# Minibinder edits at the interface with a Paenarthrobacter head-tail adaptor protein

A tryptophan on a β-strand marks the binding site on the head-tail adaptor protein of Paenarthrobacter, with other aromatic residues, leucines and charged side chains around it. The binder is a helical miniprotein of 94 residues. Every structure and outcome described here comes from computational prediction, and no binding has been measured.

Target sequence: MGDLDDFYVHTLTVQTLTGTGAMGAVFAAPVTVPGWLEDKRRIVRDKNGQEVVSSSMFACDNAHLPKFTPDTKVTIDGRTAFVIGVANYTSGALDLPDHLEIDLT

Starting binder: SNFFSLDEDNTLFLIMFLIAWLIKVMEKKVDSKKLRRLMRKLKKVVRSGSKNREDSLKEIVDELDDFANDNKKVFKKDDEEIFEVIDYLKKYFQ

Structure prediction before any mutation:
Amino acid sequence: MGDLDDFYVHTLTVQTLTGTGAMGAVFAAPVTVPGWLEDKRRIVRDKNGQEVVSSSMFACDNAHLPKFTPDTKVTIDGRTAFVIGVANYTSGALDLPDHLEIDLT
Amino acid sequence: SNFFSLDEDNTLFLIMFLIAWLIKVMEKKVDSKKLRRLMRKLKKVVRSGSKNREDSLKEIVDELDDFANDNKKVFKKDDEEIFEVIDYLKKYFQ
Repeated sequence: MGDLDDFYVHTLTVQTLTGTGAMGAVFAAPVTVPGWLEDKRRIVRDKNGQEVVSSSMFACDNAHLPKFTPDTKVTIDGRTAFVIGVANYTSGALDLPDHLEIDLT
Repeated sequence: SNFFSLDEDNTLFLIMFLIAWLIKVMEKKVDSKKLRRLMRKLKKVVRSGSKNREDSLKEIVDELDDFANDNKKVFKKDDEEIFEVIDYLKKYFQ
């Protein structure tokens, strides 16, 4: 239970990238994750350190970290997006609530 | 500042998170019906999806600013983060 649960009023469907086969990316079965979806265009860095445009950010409980590998597929109200990067906020110094911020295409 | 950057990377989520944090920190020092009402107002704003969401958040920040100033003796120098967070939030809504 996180202190931010009252803010997680949206959901998305995530299909975690588990590998690459001969026919391309391999995704896990879809699961839903509660969180906060915010449509805000930002310049972010991808897994290769390159700057890319993110159209959305999703915040959620940090227990979901294993689901959000780079290039993981996400479905938002029928729109397909992909994970660009994940920030895991686990601050001990200020006792801030733990959470993830996931940047999406 | 290292904790509260004024960069354009500020999200609405961060703003709502900081407001909730402020209310919780202040509640630890001062038991007040006003703080409980402000938390309920914040949760209503989160659920609303309204165009006026930022206006409602600004009102909450202004009331928290008033509350902090009305209780300055309780919020000593050890609570300087409260005033830094309030100043950051007020600049966000300028």

Each round is compared with the parent sequence, meaning the best design up to that point.

## The helices facing the target's N-terminal region

In round 1, after Lys43Asp, the binder is predicted to hold the target about as tightly as the parent sequence does. Lys43, in binder helix 2, forms a salt bridge with target Asp6, whereas the aspartate finds no stable partner. This ion pair seems to contribute little, and the edit is not kept.

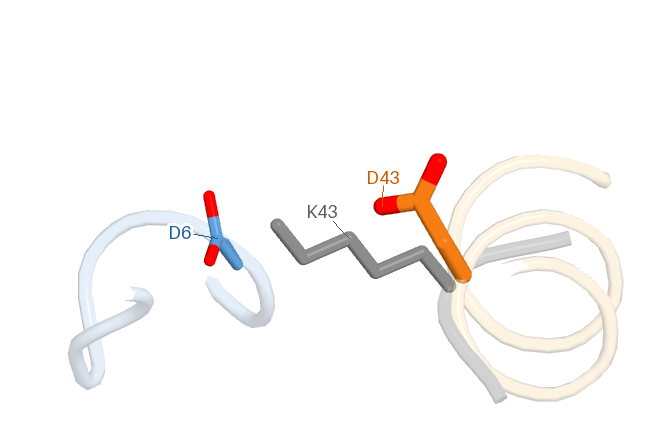
Lys43Asp beside target Asp6, with the old side chain in gray, the new one in orange and target residues in blue. Each close-up shows one of several predicted models, with close polar atoms joined by dashes; a bond that most other predictions lack is treated as absent in the text.

In round 2, adding Ala20Gln should make predicted binding tighter. Ala20, in binder helix 1, rests against target Phe7. Glutamine preserves that contact and reaches far enough to hydrogen-bond with the backbone of target Asp3, which plausibly outweighs the lost contact between binder Trp21 and target Leu96. The edit enters the parent sequence.

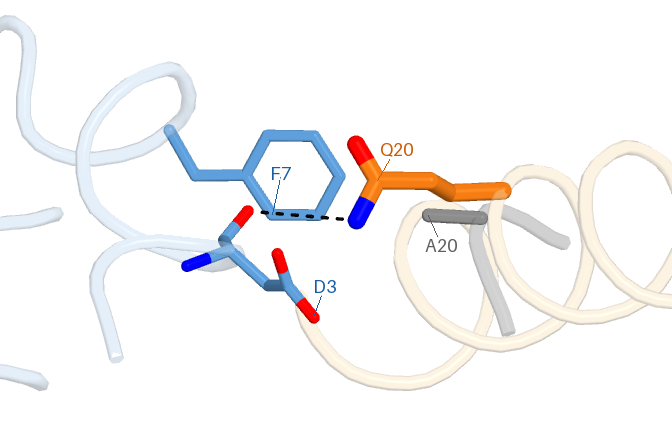
Ala20Gln with target Asp3 and Phe7.

In round 3, the Phe13Glu variant, modelled with the target, is seemingly a weaker binder. Phe13, in binder helix 1, sits among target Leu4, Phe7, Tyr8, Trp36 and Ala59, and its backbone bonds to target Glu38. With glutamate, the binder cannot be placed reliably, probably because a carboxylate is costly to bury in such nonpolar surroundings. Phe13 stays.

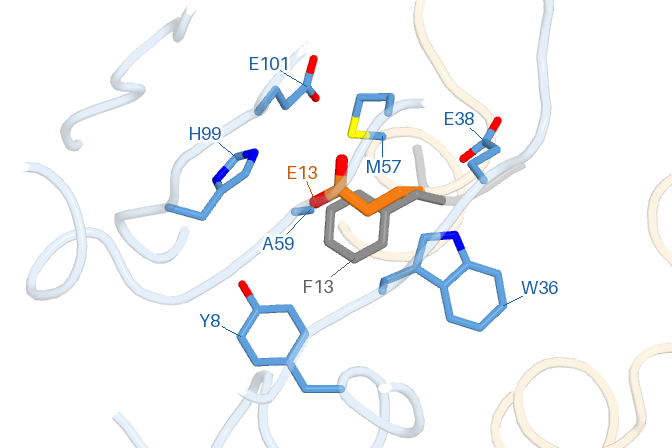
Phe13Glu with target residues including Tyr8, Trp36, Glu38 and Ala59.

## The loop leading into helix 1

In round 4, after Glu8Lys, Asp9Ser and Leu12Ser, the binder is expected to hold the target more loosely. Binder position 8 loses its backbone hydrogen bond to target Lys40, and position 12 loses its own to target Glu38. Ser9 gains a hydrogen bond to target Arg42, but the whole binder shifts. No single edit can be blamed, and all are dropped.

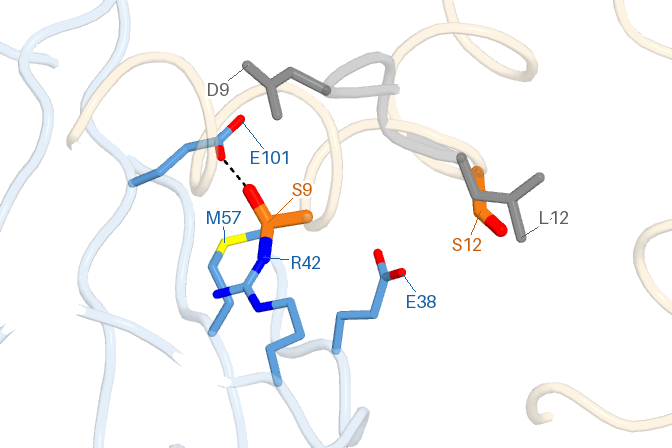
Asp9Ser and Leu12Ser near target Glu38, Arg42 and Met57, with the old binder overlaid on the new pose.

In round 5, adding Asn10Pro should strengthen binding in the model. Both residues make a backbone hydrogen bond to target Lys40, and neighbouring binder Asp9 now forms a salt bridge with that lysine. Proline restricts the backbone and may hold the loop in a shape that suits this pairing. The edit is carried forward.

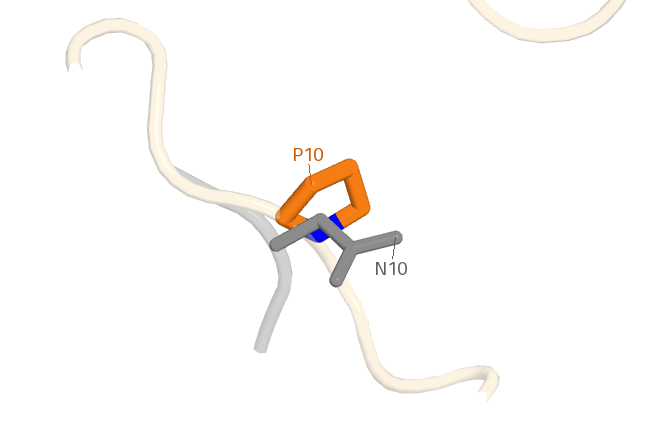
Asn10Pro in the binder loop.

In round 6, the modelled Pro10Gln variant appears to be a much weaker binder. Glutamine loses the backbone bond to target Lys40 and makes no lasting contact of its own, consistent with a loop that benefits from proline's rigidity. The edit is discarded.

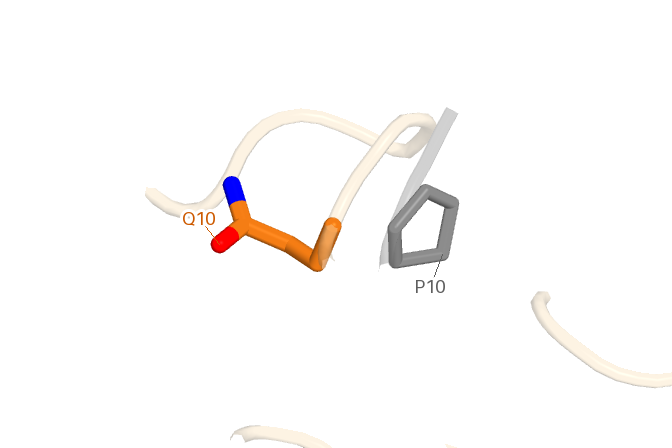
Pro10Gln in the binder loop.

In round 7, after Pro10Tyr, the predicted hold on the target is far looser. Tyrosine only grazes target Lys40, the binder moves, and the salt bridge from binder Asp9 disappears. A bulky ring evidently does not substitute for a constrained backbone, and Pro10 remains.

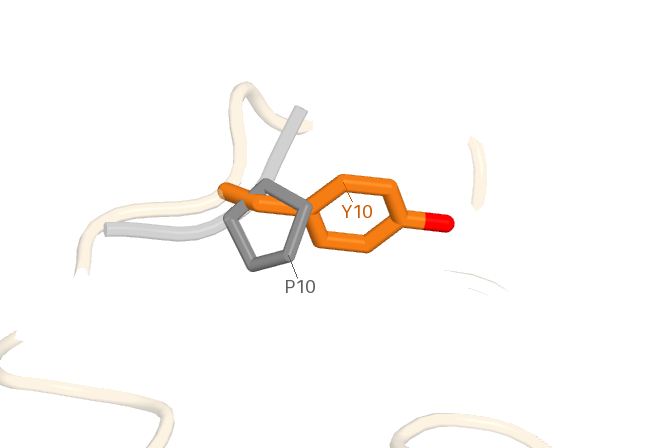
Pro10Tyr in the binder loop.

In round 8, adding Phe3Met, Glu8Trp and Pro10His is expected to weaken binding greatly. Met3 gives up the contact that binder Phe3 makes with target Leu94, and binder position 8 has no stable partner before or after. His10 retains the backbone bond to target Lys40, so loss of that bond cannot explain this result. Removing proline may contribute, but the edits are not separated, and none is kept.

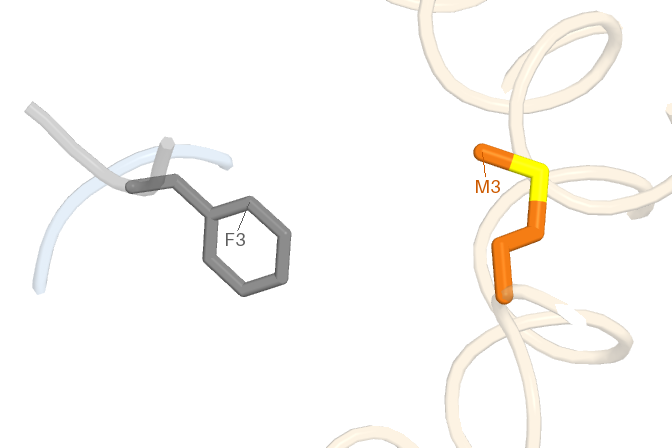
Phe3Met, with the old binder overlaid on the new pose.

## The charged rim and the helix 2 face

In round 9, the Gln20Glu variant is seemingly a weaker binder when modelled. Glutamate still touches target Phe7, but it lacks the amide that donates a hydrogen bond to the backbone of target Asp3, and it brings a negative charge near target Asp6. Both effects are likely unfavorable, and Gln20 stays.

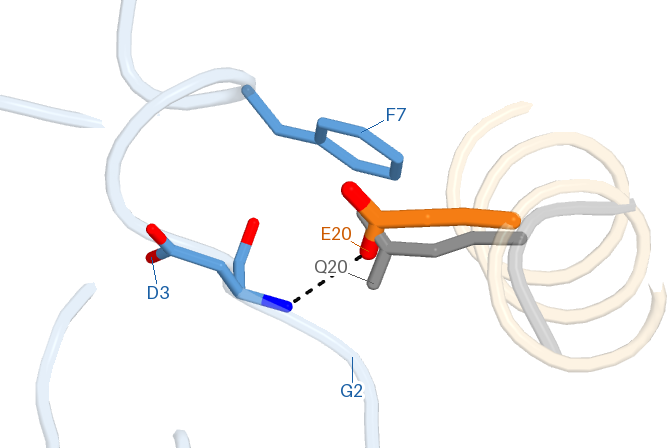
Gln20Glu with target Gly2, Asp3 and Phe7.

In round 10, after Arg47Ile, the binder is computed to hold on about as tightly as the parent sequence. Arg47, in binder helix 2, has no persistent contact, and isoleucine merely brushes target Val9. The position appears peripheral, and the edit is not adopted.

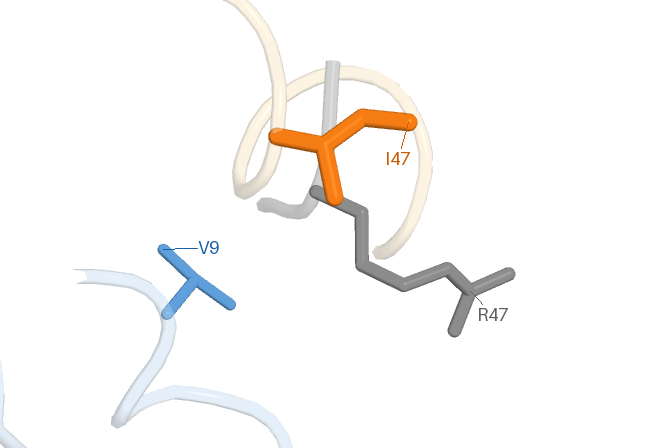
Arg47Ile beside target Val9.

In round 11, adding Met16Ile, Gln20Arg and Arg47Met should make predicted binding weaker. Binder Ile16 keeps methionine's contacts with target Phe7 and Trp36, while Met47 only skims target Asp6 and Val9. Arg20 trades the backbone hydrogen bond for a salt bridge with target Asp3. Meanwhile, binder Phe13 loses target Leu4 and Phe7 and meets Met57. This rearranged packing may cost more than the new ion pairing returns, although the responsible edit is unknown. The set is dropped.

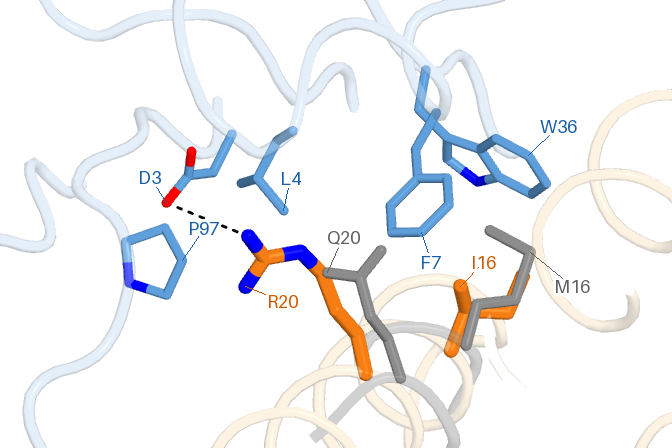
Gln20Arg and Met16Ile with target residues including Asp3, Leu4, Phe7 and Trp36.

In round 12, the modelled Asp9Lys variant looks like a weaker binder. The salt bridge from this binder loop position to target Lys40 gives way to a backbone hydrogen bond, and a positive side chain now lies near a positive partner. The edit is not kept.

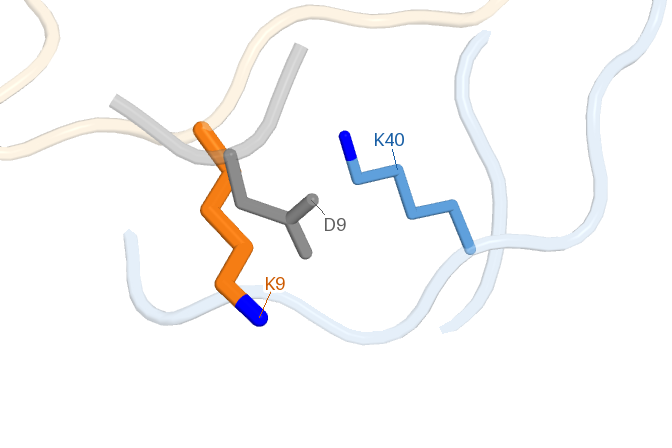
Asp9Lys beside target Lys40.

In round 13, after Asp9Gln, the binder is predicted to grip more loosely than the parent sequence. Neutral glutamine likewise leaves only a backbone bond to target Lys40. The missing salt bridge therefore accounts for both substitutions better than repulsion does, and Asp9 stays.

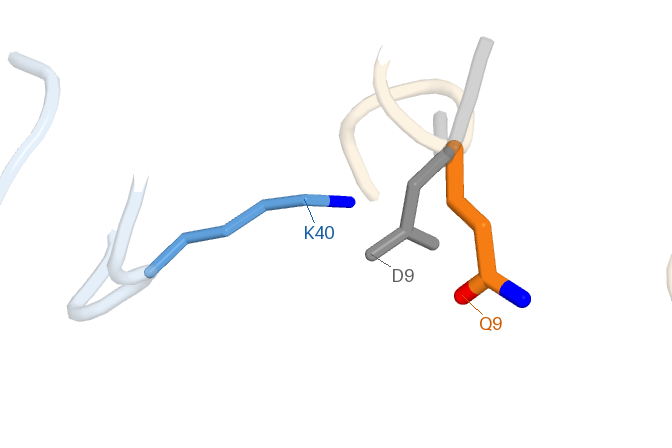
Asp9Gln beside target Lys40.

In round 14, adding Val46Phe is expected to make binding far weaker. Val46, in binder helix 2, fits against target Phe7 and Val9. With phenylalanine, no dependable arrangement of the complex emerges, suggesting that the space is too small for an aromatic ring. Valine is retained.

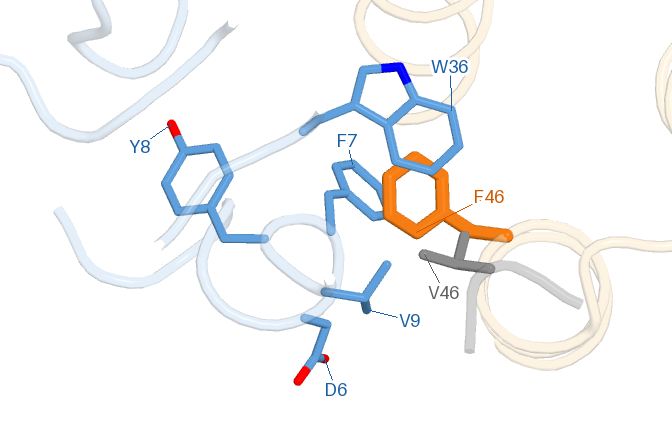
Val46Phe with target residues including Phe7, Val9 and Trp36.

## Helix 1 and the target's leucine-bearing loop

In round 15, the variant with Thr11Ser, Leu14Glu and Phe17Met is, as modelled, a much stronger binder. Binder Met17 keeps phenylalanine's contacts with target Leu96 and Pro97 and adds Leu4 and His99. Further along helix 1, binder Leu18 and Trp21 gain contact with target Leu96, and Trp21 hydrogen-bonds to the backbone of target Leu94.

Other changes look less favorable. Binder Ser11 only grazes target Met57, against which threonine rests, and Pro10 loses its bond to target Lys40. Binder Glu14, replacing a leucine with no stable partner, lies against the like-charged target Glu101. Flexible methionine may let the helix settle more closely, but no edit can be credited alone. All three enter the parent sequence.

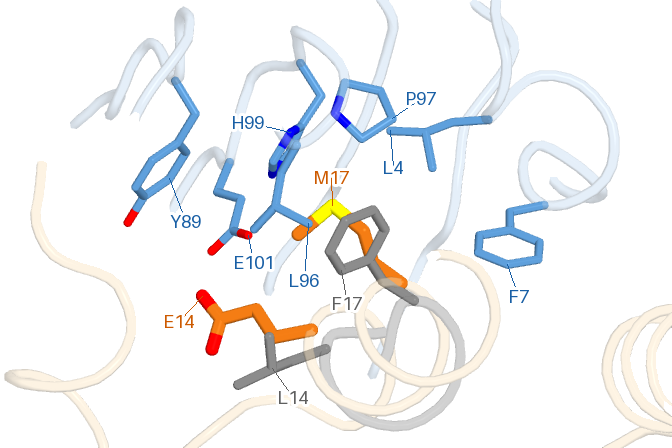
Phe17Met and Leu14Glu with target residues including Leu4, Leu96, Pro97, His99 and Glu101.

In round 16, after Glu14Met, the binder's predicted hold is about the same as that of the parent sequence. Methionine removes the like-charge pairing with target Glu101 but scarcely reaches target Leu96, and binder Met17 loses target Leu96 and Pro97. These effects may cancel, or position 14 may matter little. Glu14 remains.

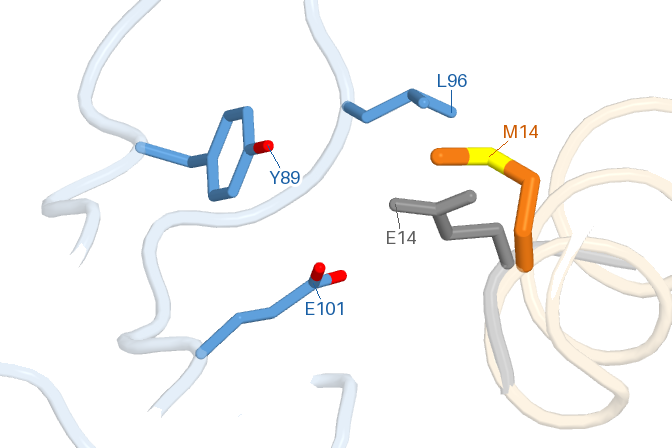
Glu14Met with target Tyr89, Leu96 and Glu101.

## The complete interface

The best design is that of round 15, carrying Asn10Pro, Thr11Ser, Leu14Glu, Phe17Met and Ala20Gln. Its interface is modelled with confidence, and it is predicted to bind far better than the starting design.

Final binder: SNFFSLDEDPSLFEIMMLIQWLIKVMEKKVDSKKLRRLMRKLKKVVRSGSKNREDSLKEIVDELDDFANDNKKVFKKDDEEIFEVIDYLKKYFQ

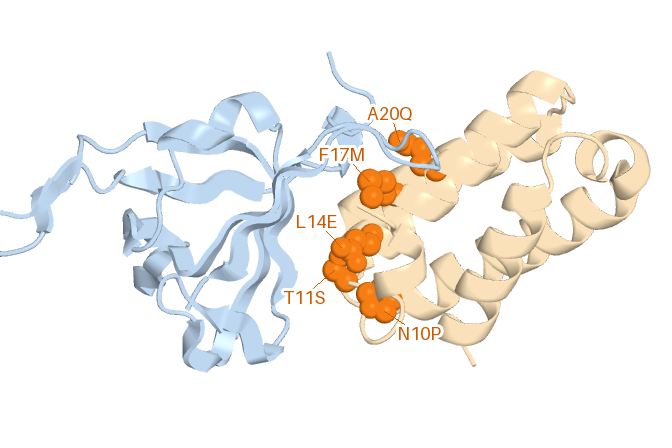
The final complex, with the target in pale blue, the binder in pale orange and side chains that differ from the start as orange spheres.

The predictions favor a nonpolar core against target Phe7 and Trp36, with aromatic binder Phe13 supported by Met16 and a compact Val46. Binder Met17, Leu18 and Trp21 extend this surface across the target's Leu94 to Pro97 loop, although their individual contributions are untested. At the rim, the models favor a neutral hydrogen-bond donor at binder position 20 for the backbone of target Asp3, an acidic residue at position 9 for target Lys40, and proline at position 10. Backbone bonds from binder positions 12 and 13 to target Glu38 complete the fit.

Binder positions 14, 43 and 47 tolerate the single substitutions tried. The predictions argue against a negative charge at binder position 13 or 20, a bulky ring at 46, loss of the acid at 9, and replacement of Pro10.